# Mutations at the interface of a nanobody and a bacterial DUF1289 protein

The starting design is a nanobody (VHH) modelled with all three CDR loops against a largely helical surface of a bacterial DUF1289 domain-containing protein.

Target sequence: MNQSITTTKNRATKPGSIKPNTTEAMRSLLSEIRRCIPLDLPEASLCGGKCLGCSKKMLEMLDTEVCFWESRLDDEVPGLADLKSLQRLAERTHKILKRNQLV

Starting nanobody: QVQLQESGGGSVQAGGSLTLSCAASGYTSLIISMGWFRQAPGKENEGVAAIELLISSTTYADSVKGRFTISRDNAKDTVYLRMNSLKPEDTAIYYCASRLYTNTDPDEYDYWGQGTQVTVSS

Predicted complex (target, then binder):
């Protein structure tokens, strides 16, 4: 079946597991955060200007959570609440960076 | 498993407006992206608009840019497609779709709604 943009589909061709694979979901979320949010912005980029201190604090909080899960995924299975919490922190961080013209 | 329910379809005259809604339920914490697709009779399914939920990044088909807006309700797992300046060629069944974090192909969607009909008469 060809529906797409270009993907289509027919749900029968993608039988999901009965339980969600939250570890794979967290790995994907961590990768997406690093792709979209510059966790490694140099401090010189964050100095000066209005509200740039808020950007630094949010980046530090997000970096801490990203590193925590990157180091723990072989040992700890994240819950759905962990995914939602990290997603919301990343969304808030990106919004603040965008407001401060850092992304 | 994720379930998607579209609503808001109907008939409207050319130049009119409609807003479609898509409510997601189930394991919605796994959704990374939601989009709208449409299929007119005798044509292949085409992408209309998509939103990546992490940064609210939106994309649109060229044929709807400037007329359609995709948005989300942060408090609910609901995505909207506001359609303005509708044309007869916008007539189609519109489908909501979601992509999960476990799917690495950004053009592939995992779950689909049943569709809602939009008919634009001249």

All structures and binding effects described here are computed, and none has been measured. Numbering runs sequentially along each chain and follows no antibody scheme.

In CDR1, Y27 and L30 lie against target P20 and L80, and S29 also touches that leucine. In CDR2, L54 meets target E32, I33 and A90, I55 meets target C36 and H94, and E52 forms a salt bridge with target R35. In CDR3, Y101 and T102 cover target E24, A25, S28 and L29. Framework residues R72 and D77 pair with target E91 and K84, respectively, while W112 touches target T8. Each mutant is made from, and compared with, the incumbent, meaning the best design so far.

## 1. T102R

T102R is predicted to bind more weakly than the starting design. The threonine rests on target E24 and A25. Arginine could in principle pair with that glutamate, but the mutant has no reliable pose, suggesting that a long side chain fits poorly against this helix.

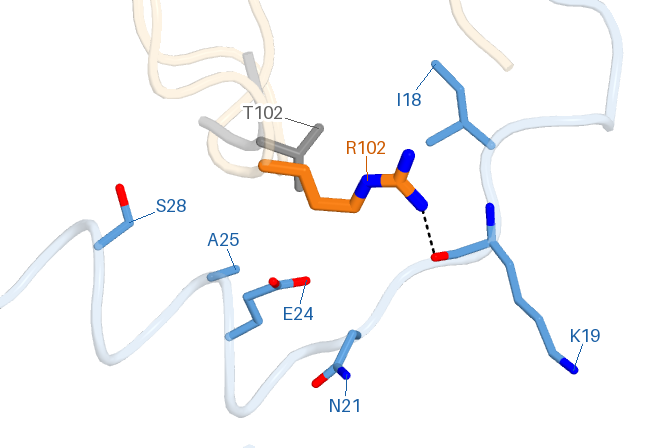
T102R near target E24, A25 and S28, with the old side chain gray, the new one orange and target residues blue. Throughout, dashed lines are the polar contacts of just the one model drawn; a bond that most other predictions lack is treated as absent in the text.

## 2. Y27P, L54F, Y109S

Together, Y27P, L54F and Y109S weaken predicted binding, and the complex becomes uncertain. Proline removes the ring that covers target P20 and L80, while phenylalanine may crowd target I33 and A90. Binder Y109 has no consistent contact to lose. The three effects cannot be separated.

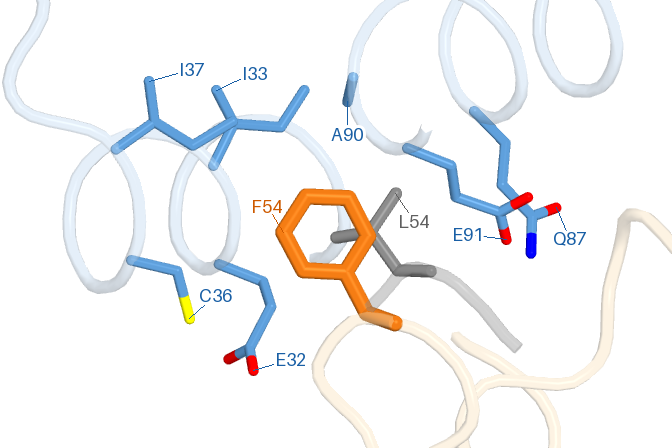
L54F beside target E32, I33 and A90.

## 3. L30S, Y109Q, D110T

The mutant carrying L30S, Y109Q and D110T is expected to bind more weakly. Of the replaced residues, only L30 steadily touches the target, at P20 and L80. A small polar serine would cover that nonpolar patch poorly, though there is no dependable structure to confirm this.

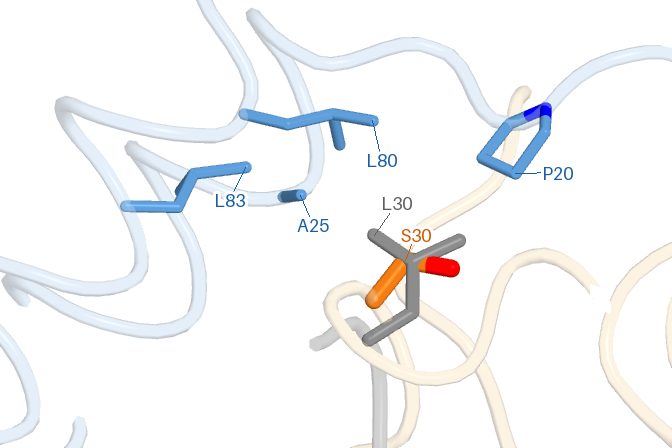
L30S near target P20, L80 and L83.

## 4. Y27M, L30Y, I55N, E108L

With Y27M, L30Y, I55N and E108L, the nanobody is predicted to bind more weakly, and its placement is unresolved. Both residues over target P20 and L80 change shape, and a polar amide replaces the isoleucine against target C36 and H94. Either could be costly. Binder E108 has no regular partner beforehand.

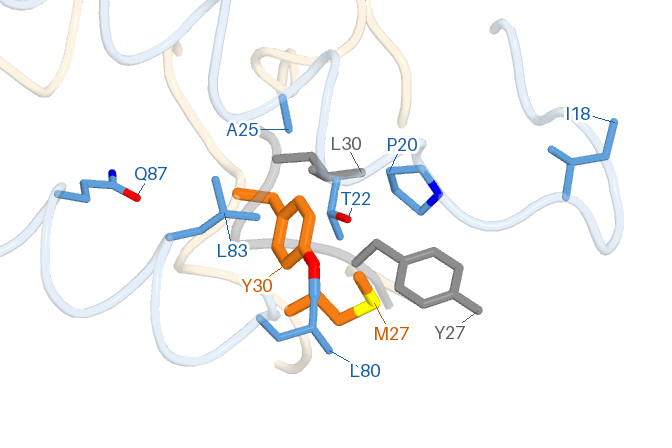
L30Y and Y27M around target P20 and L80.

## 5. E52K, L54Y, I55L

Changing CDR2 with E52K, L54Y and I55L lowers predicted affinity. The glutamate that pairs with target R35 is removed, a bulkier ring replaces the leucine at target I33 and A90, and the branching changes beside target C36. No trustworthy pose emerges to show which matters most.

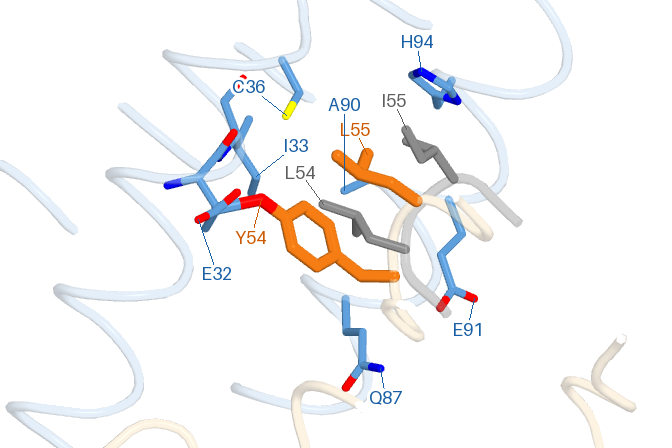
L54Y and I55L with target I33, C36, A90 and H94.

## 6. S29R

S29R is computed to bind more weakly. The small serine sits against target L80, and the arginine mutant cannot be placed with confidence. Crowding is a plausible cause, as is positive charge near target K84.

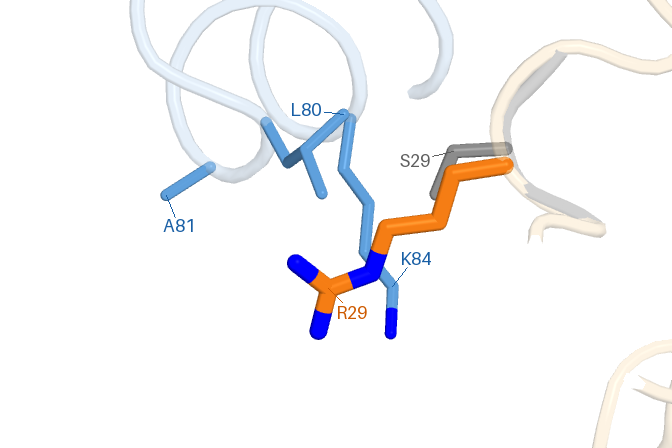
S29R next to target L80, A81 and K84.

## 7. E108L

E108L alone is predicted to bind far more tightly and becomes the incumbent. The CDR3 glutamate has no stable contact, whereas leucine packs against K9 in a target loop, probably along the hydrocarbon part of the lysine. Mutant 4 also carries this mutation, so the accompanying changes there apparently override its benefit.

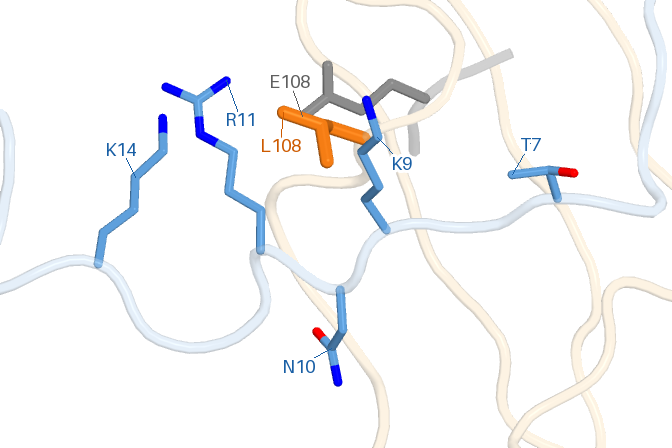
E108L beside target T7, K9 and R11.

## 8. S29N, L53H, D107N, L108Y

Predicted binding is much weaker with S29N, L53H, D107N and L108Y. In the incumbent, S29 makes a backbone hydrogen bond to target Q87 and L108 rests on target K9, while L53 and D107 only graze the target. Larger side chains at binder positions 29 and 108 may disturb the firmer contacts, but the mutant's pose is too uncertain to tell.

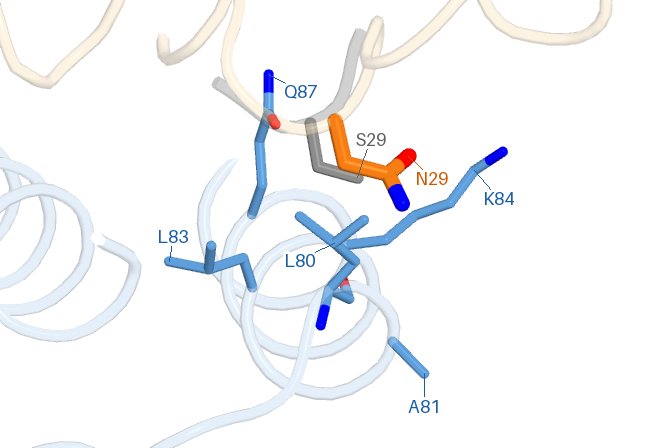
S29N among target L80, K84 and Q87.

## 9. S29A

S29A tightens predicted binding and is carried forward. Alanine keeps the backbone hydrogen bond to target Q87 and adds packing against target K84. The serine hydroxyl seems dispensable, and a small nonpolar group appears to suit this close approach to the helix.

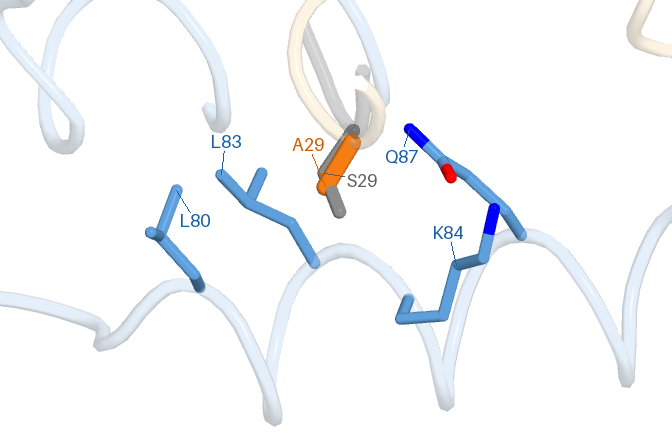
S29A with target L80, K84 and Q87.

## 10. I55V

I55V leaves predicted binding essentially unchanged, so the incumbent stays. Valine touches target C36 and H94 just as isoleucine does, suggesting that the extra carbon contributes little.

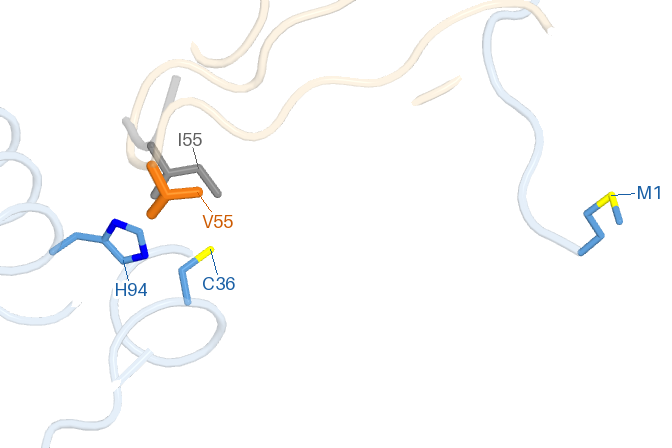
I55V beside target C36 and H94.

## 11. L53R

The L53R mutant is predicted to bind far more weakly. Leucine only brushes target E91, whereas arginine forms a salt bridge with it and lies against target Q87. Binder Y101 also gains a hydrogen bond to that glutamine, while binder I32 loses its packing on target E32. These mostly favorable-looking changes do not explain so large a loss.

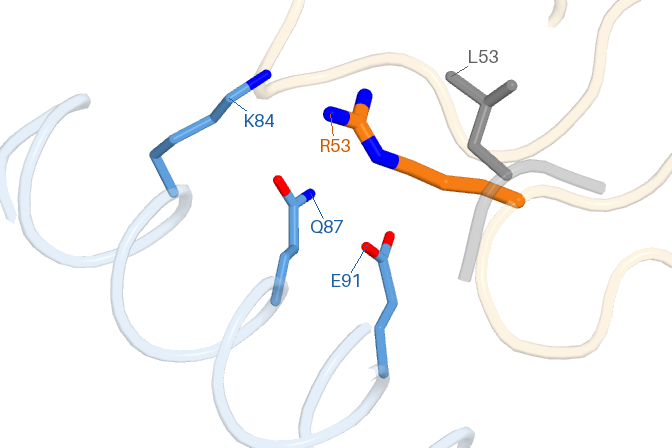
L53R near target K84, Q87 and E91.

## 12. L54R

L54R sharply reduces predicted affinity. The leucine nestles among target L29, E32, I33 and A90, a mostly nonpolar site between helices. No convincing complex is obtained with arginine, probably because its long, charged side chain is hard to bury there.

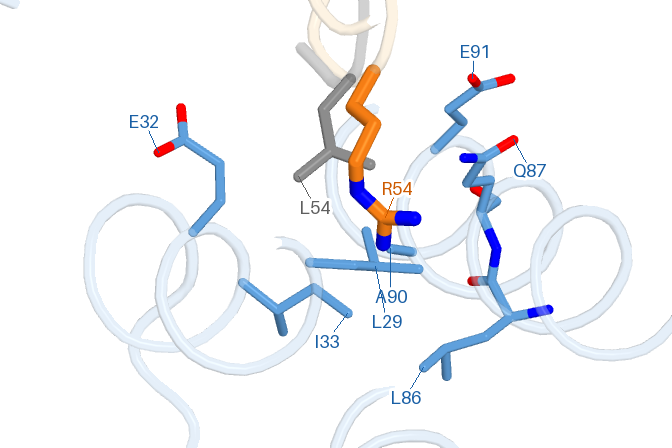
L54R laid onto the incumbent's pose, with target L29, E32, I33 and A90.

## 13. E52K

On its own, E52K is predicted to bind about as tightly as the incumbent and is not adopted. The glutamate sits near the like charge of target E32. Lysine makes a salt bridge with that residue but approaches the positive target R35, so attraction and repulsion may cancel.

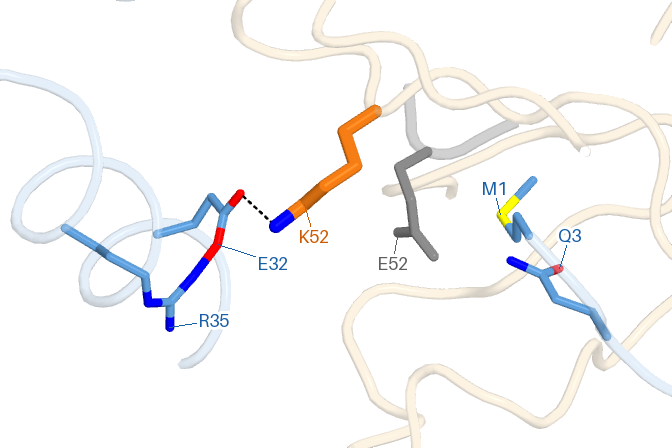
E52K next to target E32 and R35.

## 14. Y27K, L30Y, L54F

Combining Y27K, L30Y and L54F gives much weaker predicted binding and no well-defined pose. Two nonpolar sites are altered at once: the target P20 and L80 patch, and the pocket around target I33 and A90. Every mutant with an aromatic residue at binder position 30 or 54 has so far lost ground, though always alongside other mutations.

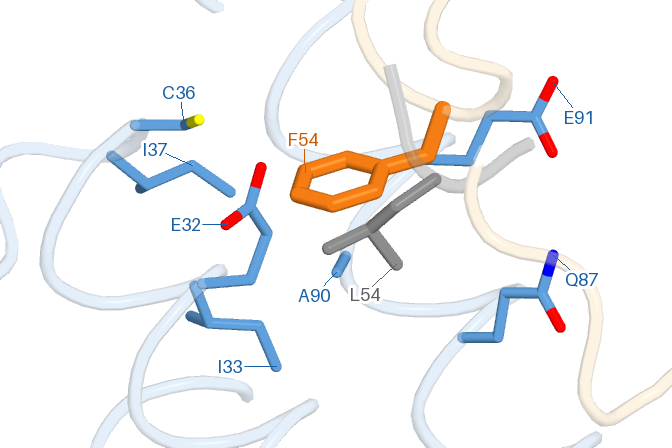
L54F among target E32, I33, Q87 and A90.

## 15. I32S, E52K, I55V, D107N

The combination of I32S, E52K, I55V and D107N is predicted to bind more tightly, and all four mutations enter the incumbent. Binder S32 gives up the isoleucine's packing on target E32, which K52 only skims. V55 retains target C36 and H94, and N107 trades faint contacts with target T7 and K9 for one with target T6. Removing negative charge near target E32 may help, but E52K and I55V are each neutral alone, and the contacts offer no clear explanation.

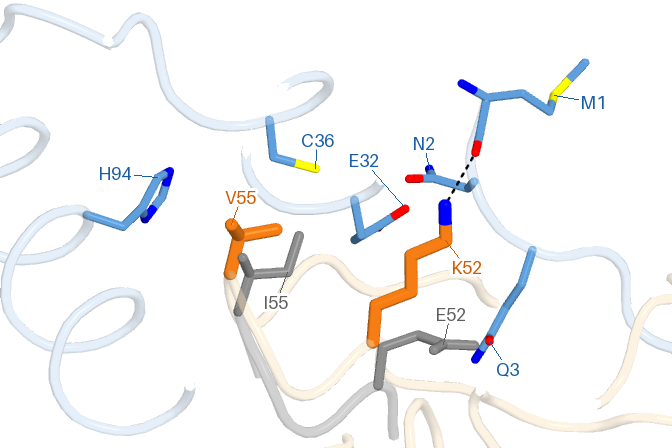
I55V and E52K with target E32, C36 and H94.

## 16. K52Q, Y101S, N107R

A mutant with K52Q, Y101S and N107R is expected to bind far more weakly. Q52 gains a hydrogen bond to target E32, and R107 a backbone hydrogen bond to target T7. S101 keeps the backbone bond to target S28 but loses the tyrosine's packing across target A25, S28 and L29. Loss of the ring is the likeliest cause, although it is not tested alone.

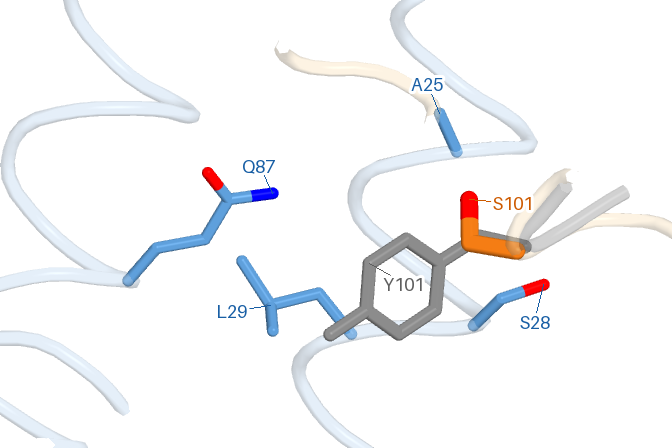
Y101S beside target A25, S28 and L29.

## 17. S33V, S56G, S57E

With S33V, S56G and S57E, predicted binding is tighter, and this mutant becomes the incumbent. None of the three serines holds a lasting contact, nor does V33 or G56. E57 forms a salt bridge with target R35, despite lying near target E32. The nanobody also shifts, bringing L54 against target L29 and Q87 and letting framework N74 hydrogen-bond to target E91. The gain could come from the salt bridge, the repositioning or both.

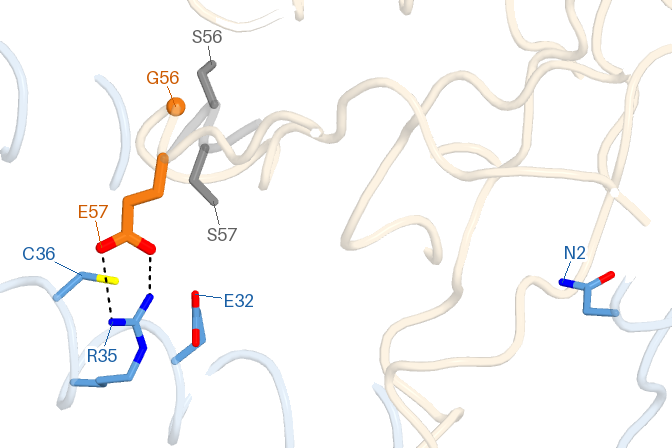
S57E and S56G near target E32, R35 and C36.

## 18. L30D

L30D is predicted to bind much more weakly, with no reliable placement on the target. Aspartate would bring a charge to the nonpolar surface of target P20 and L80 that leucine covers. This single mutation supports a need for hydrophobic packing here, consistent with mutant 3.

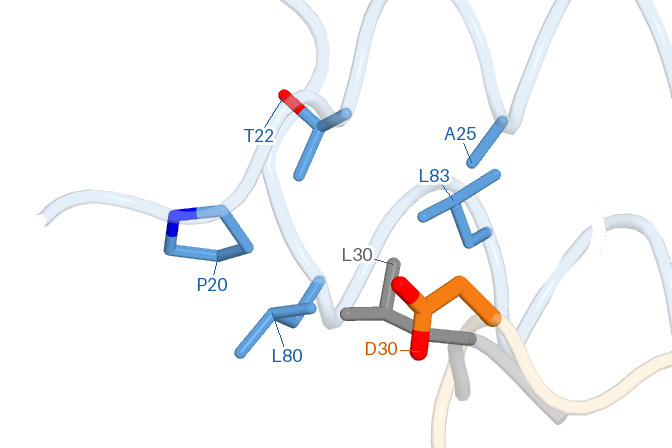
L30D superimposed on the incumbent's pose, with target P20, L80 and L83.

## 19. K52E, E57D, T102S, L108K

Computed affinity falls steeply with K52E, E57D, T102S and L108K. E52 takes over the salt bridge to target R35, close to target E32, while the shorter D57 loses steady contact. S102 keeps only a light touch around target E24 and A25, and K108 loses the packing on target K9. The pose shifts, breaking the hydrogen bond from binder T28 to target K84 and the packing of A29 on target L80 and N74 on target E91. The loss may be spread over several sites.

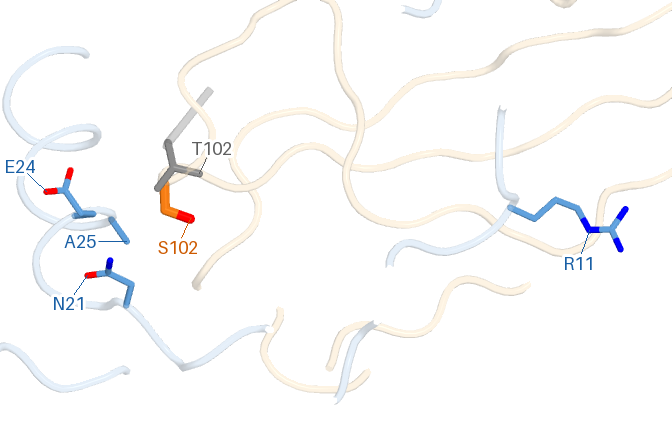
T102S next to target N21, E24 and A25.

## The best design and what the target favors

The best design is mutant 17, which is predicted to bind far more tightly than the starting nanobody and has a confidently modelled interface. It carries S29A, I32S, S33V, E52K, I55V, S56G, S57E, D107N and E108L.

Final sequence: QVQLQESGGGSVQAGGSLTLSCAASGYTALISVMGWFRQAPGKENEGVAAIKLLVGETTYADSVKGRFTISRDNAKDTVYLRMNSLKPEDTAIYYCASRLYTNTDPNLYDYWGQGTQVTVSS

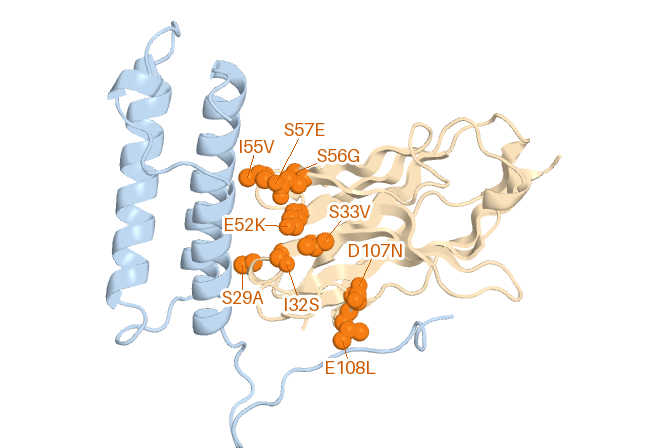
The final complex, with the target pale blue, the binder pale orange and side chains that differ from the start as orange spheres.

The predictions favor well-fitted nonpolar contacts from all three loops. In CDR1, Y27 and L30 cover target P20 and L80, and a small alanine at position 29 fits beside target K84 and Q87. In CDR2, leucine at position 54 fills the site around target L29, I33 and A90, while either valine or isoleucine at position 55 serves against target C36 and H94. In CDR3, the aromatic Y101 and compact T102 lie along the helix from target E24 to L29. Leucine at binder position 108, against target K9, gives the largest predicted gain from one mutation.

Polar contacts complement this packing: binder E57 with target R35, binder R72 and N74 with target E91, and binder T28 and D77 with target K84. None is tested in isolation. Binder position 52, near the opposite charges of target E32 and R35, accepts either glutamate or lysine.

The predictions disfavor aspartate at binder position 30 and arginine at 29, 53, 54 or 102. Evidence from combined mutations also argues, less firmly, against aromatic residues at 30 or 54 and against removing the ring at 101. A new salt bridge or hydrogen bond does not by itself ensure tighter predicted binding, and the favored designs all keep the central nonpolar packing intact.